Researcher: The target is the regulatory protein RecX from Weissella paramesenteroides: MTLDEKLRFMLLQEYGLSKAIKDNTISDTDLKLIRKSTDNVIIQNEIDNILQNRTHKKVVENVTKYQRVQQLNGFAAARARLQYKNELQALFSSEKYVSDLDKQEIEKTLSR

The starting antibody Fv, with heavy (HC) and light (LC) chains each numbered sequentially, is: VH: QVQLQQSGAELVKPGASVKLSCKASGYTFNSYFMYWVKQRPGQGLEWIGEIDAEFDEINFNEKFKSKATLTVDKSSSTAYMQLSSLTSEDSAVYYCTRSDLREYWGQGTLVTVSA VL: DIQMTQSPASLSVSVGETVTITCRASENINGMLAWYQQKQGKSPQLLVYAADNLEDGVPSRFSGSGSGTQYSLKINSLQSEDFGSYYCQHGYTSPYTFGGGTKLEIK

Predicted complex (target, then binder):
Amino acid sequence: MTLDEKLRFMLLQEYGLSKAIKDNTISDTDLKLIRKSTDNVIIQNEIDNILQNRTHKKVVENVTKYQRVQQLNGFAAARARLQYKNELQALFSSEKYVSDLDKQEIEKTLSR
Amino acid sequence: QVQLQQSGAELVKPGASVKLSCKASGYTFNSYFMYWVKQRPGQGLEWIGEIDAEFDEINFNEKFKSKATLTVDKSSSTAYMQLSSLTSEDSAVYYCTRSDLREYWGQGTLVTVSA
Amino acid sequence: DIQMTQSPASLSVSVGETVTITCRASENINGMLAWYQQKQGKSPQLLVYAADNLEDGVPSRFSGSGSGTQYSLKINSLQSEDFGSYYCQHGYTSPYTFGGGTKLEIK
């Protein structure tokens, strides 16, 4: 962690952590760091819910993008197909915040 | 017949900005990718970046991320590229392309940066 | 960045001959390779994408092949309208770099 990240983390722990989490302005990286650093179960559960929702949104977006480019031809479409497939494979292989339903949707999407 | 009409040649001074346009005609308003290519004499071709107009996503060559701003006006079917803080290294022909079922290229816009 | 090494840099051939232009990628690009033709004073035109897919309207005398790091564009029975410059471009990971080009001159 950089010095700036440490100071930002300390401020989040002391002055507005619950409000900043609810405002949904904190990055996934920072949320994971806060999650690891707190013993407060309420904050942990709130962070888990936010990360689960953001991960689900990423799955839906990449499924939609992949399906759209499957109907296109040309080099830009071929490049996009590879990019979205790789993003979906990374989401599938991610551990904690991808739901079983989203894993099933990824498998279905990539098998077509 | 799909056509990409690019804006006219630009003669500009170092440090200025220029906004190039690329108007598409003869196609329907479906999903497509617009991307830009730079060609300097003797330097070949460089991919600048692309925009997916359906999802408002931009993918840049990192070399150009601080130099170029890409936008699309869907109502006029026009893509724009703004080049900032111009130097002599920015003197080139700039092409726009559109890719959906086929790949279409504009005629190019010459930008000359001269003191 | 992935570098594309294109050869030859220039080539002078007669109408009716068969030519092959090659591109080598600095790393595996998994078939994500396009070929372009640019005639003097004109914009580039896509010939082949994803290694071996011929763009609509491109004559069948053009073909692409290759995999991994090695790719080729072949022009059978060269015609006078085929002169110009040829470029490869990979599409594997951003930035999508071009080869240095091959100038094809007709004798």

Modeller: All structures and binding effects here are computed estimates, untested by experiment.

Researcher: What happens with HC F33S and LC Y49V?

Modeller: The pair is predicted to be damaging. In the starting design, our reference, HC F33 rests against target V69, A76 and A80, and LC Y49 against target G74 and F75. The variant has no reliable pose, but smaller side chains probably leave these surfaces uncovered.

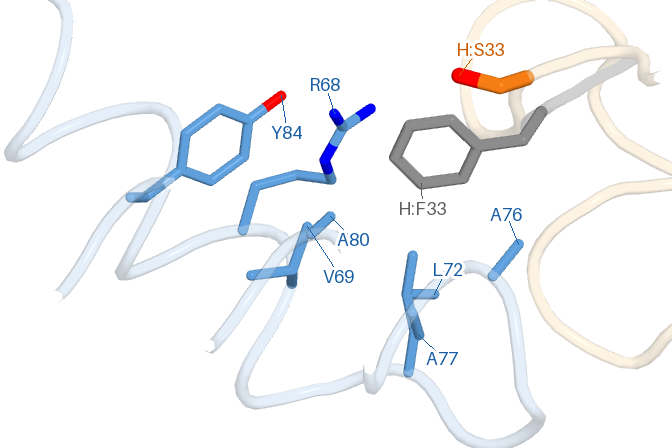
HC F33S overlaid on the reference near target V69, A76 and A80, with the old side chain gray, the new orange and the target blue. Dashes in these pictures mark polar contacts in a single prediction; the text goes by what most predictions agree on, which may be fewer bonds.

Researcher: And HC F55V with LC Y49F and Y96T?

Modeller: They are predicted to destabilize the complex, leaving its geometry uncertain. HC F55 lies along target T64, K65 and R68, and LC Y96 against target R79. Losing those rings plausibly matters more than losing the LC Y49 hydroxyl.

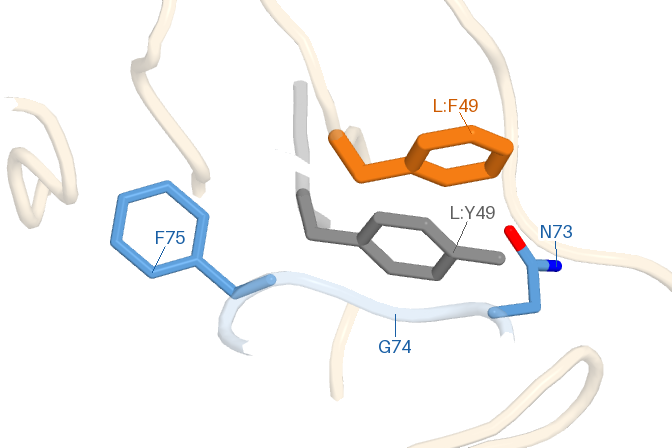
LC Y49F beside target N73, G74 and F75.

Researcher: How about HC F33W and E54T with LC G91S?

Modeller: This variant is predicted to be damaging, and cannot be placed reliably. Threonine cannot keep HC E54's salt bridge to target R68, and tryptophan may be too large for the HC F33 site.

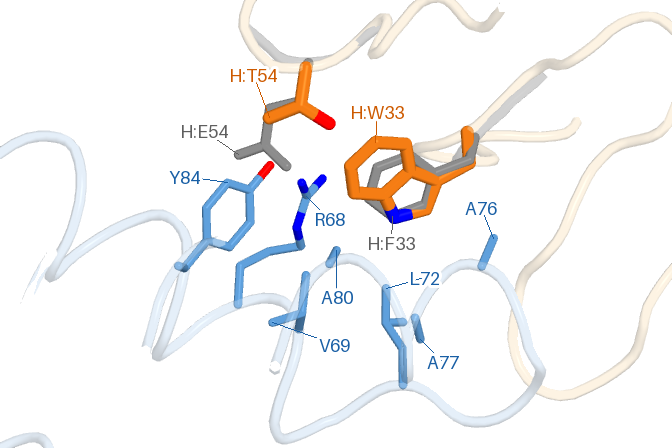
HC F33W and E54T overlaid near target R68, V69 and A76.

Researcher: What do HC S99T and L101I do in CDR-H3?

Modeller: They are predicted to stabilize the complex, giving a new reference. HC S99 only grazed the target, whereas threonine, with its extra methyl, sits against target G74 and A76. HC 101 trades packing on target L72 for a backbone hydrogen bond to target N73. Elsewhere, HC Y35 now meets target A76, and LC M32 reaches target L82. Either mutation could be responsible.

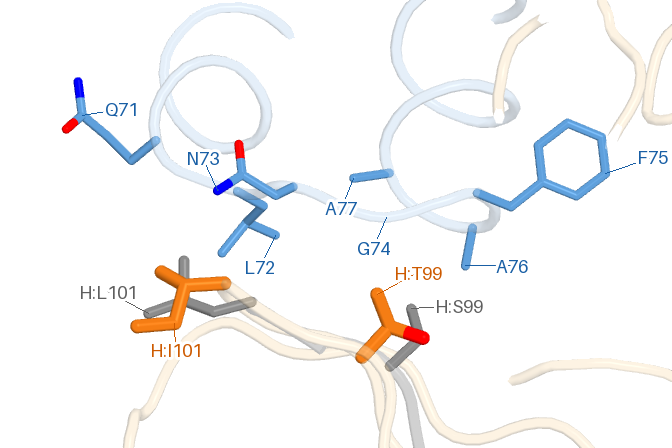
HC S99T and L101I by target L72, N73, G74 and A76.

Researcher: What about HC F29M with LC G91S and Y92F?

Modeller: The combination is predicted to be very damaging, with no dependable pose. HC F29 had no stable target contact, while LC Y92 covered target L82. LC G91 skims target F75 and R79, where a side chain may not fit.

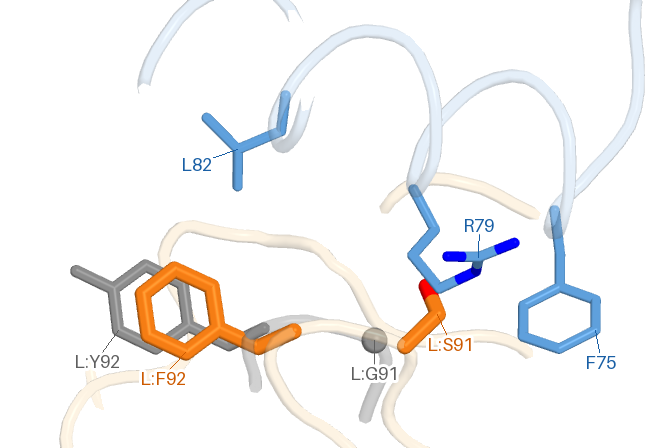
LC G91S and Y92F near target F75, R79 and L82.

Researcher: And HC D52Y, T99D and I101Y?

Modeller: Together they are predicted to destabilize the complex severely, and the new contacts are unclear. HC D52 had a salt bridge to target R68 and a hydrogen bond to target Y84. Aspartate at HC 99 might bury a charge against target G74 and A76, though no mutation can be singled out.

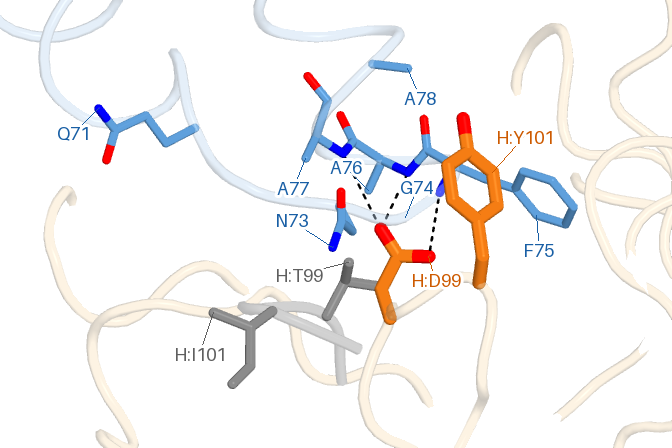
HC T99D and I101Y near target N73, G74 and A76.

Researcher: How do LC L33W and A34L fare?

Modeller: They are predicted to be highly damaging. LC A34 sits against target F75, which LC L33 only brushes. The variant's placement is uncertain, but added bulk probably crowds that ring.

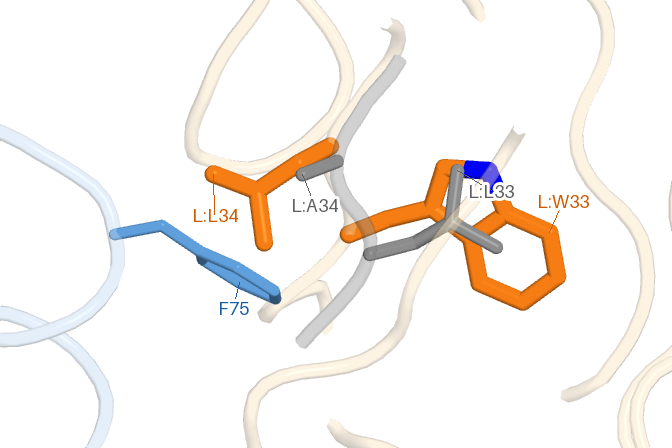
LC A34L and L33W overlaid near target F75.

Researcher: What about HC Y35G and I101Q with LC S94D?

Modeller: This set is predicted to be advantageous and becomes the reference. The contacts don't explain why: HC 35 loses its packing on target A76, HC 101 goes from hydrogen bonding with target N73 to grazing it, and LC 94 has no lasting contact before or after.

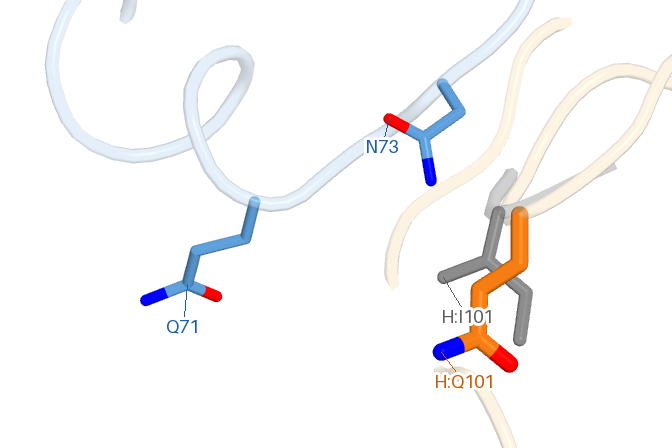
HC I101Q beside target Q71 and N73.

Researcher: And HC D100T with LC M32W and Y49R?

Modeller: They are predicted to destabilize the complex greatly, and no clear pose emerges. HC D100 made a backbone-to-backbone hydrogen bond with target N73. Tryptophan may not fit where flexible LC M32 lay across target A78, R79 and L82, and arginine at LC 49 would bring charge beside target F75.

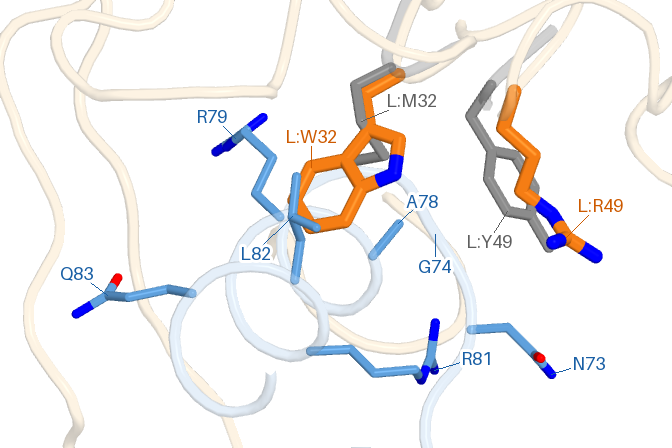
LC M32W and Y49R overlaid near target G74, A78, R79 and L82.

Researcher: What follows from HC E54D and E103W with LC A34M?

Modeller: The variant is predicted to be very damaging, with its structure in doubt. Aspartate keeps HC E54's charge but may fall short of target R68. HC E103 and LC A34 both border target F75, so crowding is another possibility.

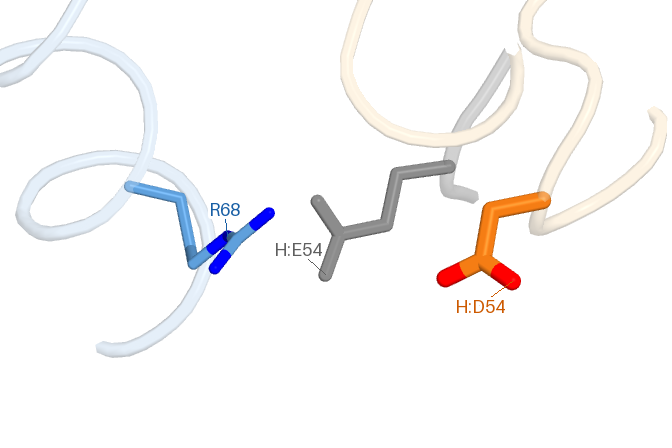
HC E54D overlaid near target R68.

Researcher: How about LC G91N and Y92H?

Modeller: These are predicted to destabilize the complex sharply. Without a trustworthy pose, I can only infer that asparagine crowds target F75 and R79, or that polar histidine covers target L82 less well than tyrosine.

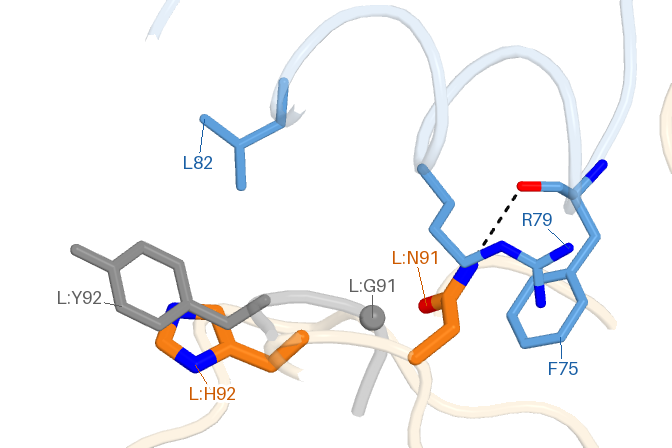
LC G91N and Y92H near target F75, R79 and L82.

Researcher: And HC F29L, S31N and N59M?

Modeller: They are predicted to be tolerated, with little net change, so the reference stays. HC 29 loses the contact it has by now with target L72, while HC N31 picks up that leucine and hydrogen bonds to the target R68 backbone. HC 59 swaps a hydrogen bond with target Q83 for packing, and HC E57 ends up near like-charged target E87. Gains and losses may cancel.

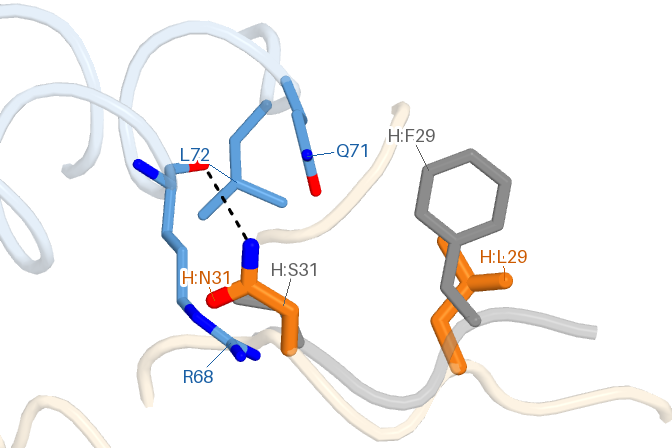
HC S31N and F29L by target R68, Q71 and L72.

Researcher: What about HC D52A and Q101S with LC Y96L?

Modeller: The trio is predicted to be severely damaging, and its pose is unresolved. Alanine cannot keep HC D52's hydrogen bond to target Y84, and leucine removes the LC Y96 ring from target R79. HC Q101 had little contact to lose.

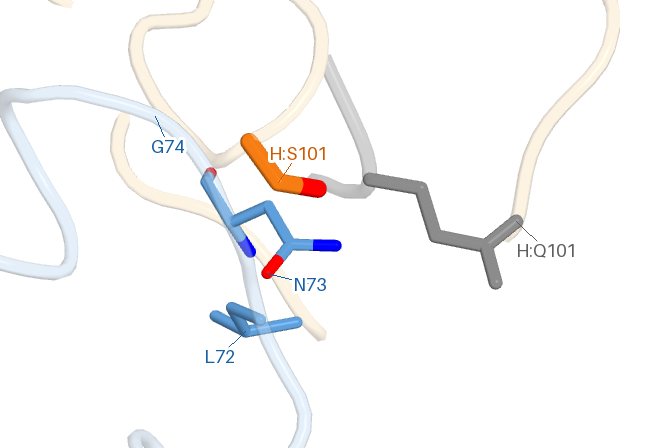
HC Q101S overlaid near target L72, N73 and G74.

Researcher: How do HC F33L and E54L compare?

Modeller: They are predicted to destabilize the complex. HC F33 spanned target V69, L72, A76 and A80, but leucine reaches only A76. HC L54 still touches target R68, without the salt bridge. Both losses probably contribute.

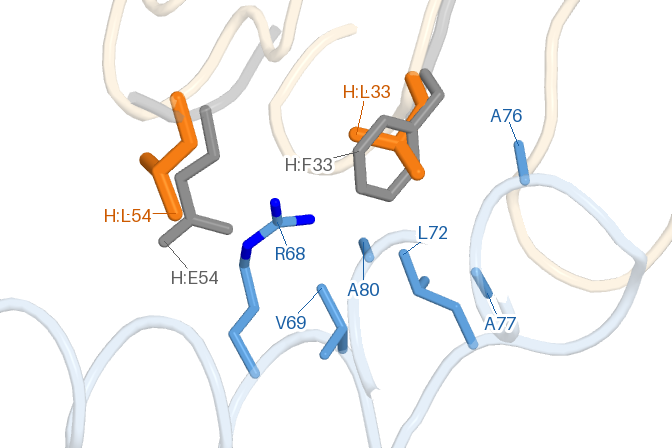
HC F33L and E54L by target R68, V69, L72, A76 and A80.

Researcher: And HC D52Y and A53T with LC Y49F?

Modeller: This variant is predicted to be strongly advantageous, and becomes the reference. HC D52 hydrogen bonded to target Y84; tyrosine instead nestles against target V69, L72 and Y84 and hydrogen bonds to the V69 backbone, a good match for a ring with a polar tip. HC F33 also gains target A77, and HC E57 packs against target Y84. HC 53 makes no consistent contact either way, and LC F49 keeps target G74 and F75. HC D52Y is the likeliest cause, though not isolated. Its earlier poor showing may reflect different accompanying mutations or a different reference.

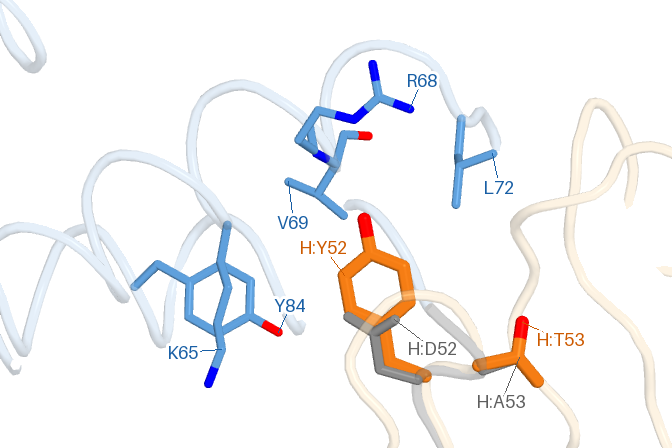
HC D52Y and A53T near target V69, L72 and Y84.

Researcher: What about HC E50D and E57L with LC A34I?

Modeller: They are predicted to be very damaging, with no convincing pose. Shortening HC E50 may break its salt bridge to target R79. Leucine forfeits HC E57's salt bridge to target K65 and hydrogen bond to target Y84, and isoleucine at LC 34 may crowd target F75.

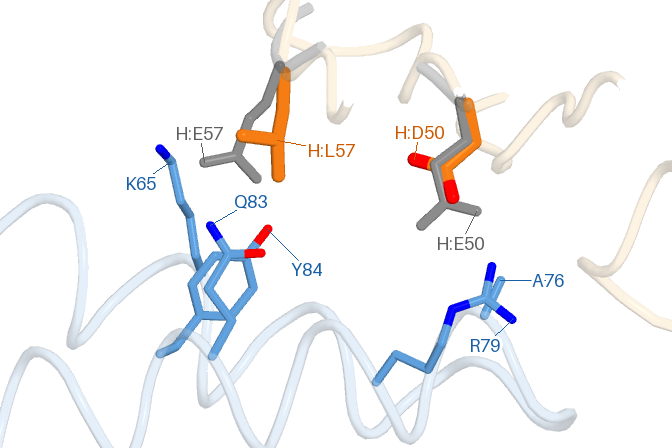
HC E57L and E50D overlaid near target K65, R79 and Y84.

Researcher: And HC F29Y and D100K with LC M32D?

Modeller: The set is predicted to destabilize the complex markedly, leaving the contacts uncertain. HC F29 has no persistent contact in this reference. Lysine could disturb the loop where HC D100 bonds to the target N73 backbone, and aspartate poorly replaces LC M32 against nonpolar target A78 and L82.

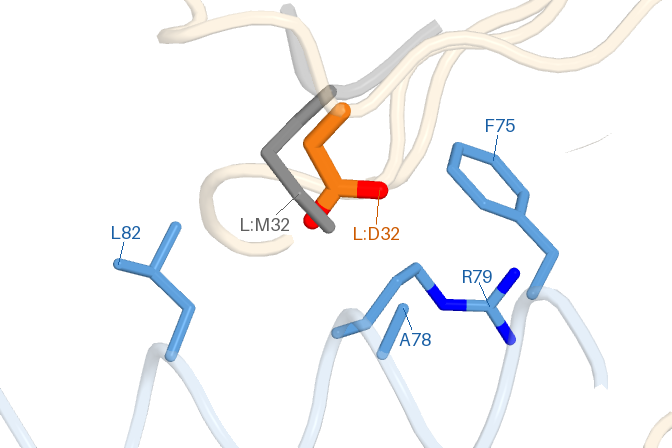
LC M32D overlaid near target A78, R79 and L82.

Researcher: Which design is best overall?

Modeller: The current reference, carrying HC Y35G, D52Y, A53T, S99T and L101Q with LC Y49F and S94D. It is predicted to bind far better than the start, with a confidently modelled interface: VH: QVQLQQSGAELVKPGASVKLSCKASGYTFNSYFMGWVKQRPGQGLEWIGEIYTEFDEINFNEKFKSKATLTVDKSSSTAYMQLSSLTSEDSAVYYCTRTDQREYWGQGTLVTVSA VL: DIQMTQSPASLSVSVGETVTITCRASENINGMLAWYQQKQGKSPQLLVFAADNLEDGVPSRFSGSGSGTQYSLKINSLQSEDFGSYYCQHGYTDPYTFGGGTKLEIK

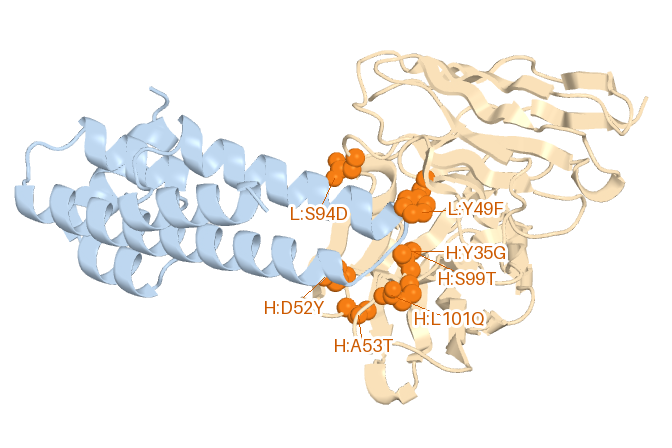
The final complex, with the target pale blue, the binder pale orange and mutated side chains as orange spheres.

Researcher: What does this target want from a binder?

Modeller: The predictions favor aromatic rings on its helical face: HC F33 and Y52 around target V69 and L72, HC F55 along target K65 and R68, and LC Y92 and Y96 on target L82 and R79. They favor glutamates at HC 50, 54 and 57, pairing with target R79, R68 and K65 respectively.

Around the target's loop, the favored arrangement is HC D100 bonding to the N73 backbone, HC Q101 to the Q71 backbone, and HC T99 against A76. Target F75 sits among LC A34, Q89 and F49, with LC M32 covering nearby nonpolar surface.

Since mutations always came in groups, the cautions are inferences: avoid enlarging LC A34 or G91, resizing HC F33, shortening or neutralizing those glutamates, and putting charge against nonpolar patches.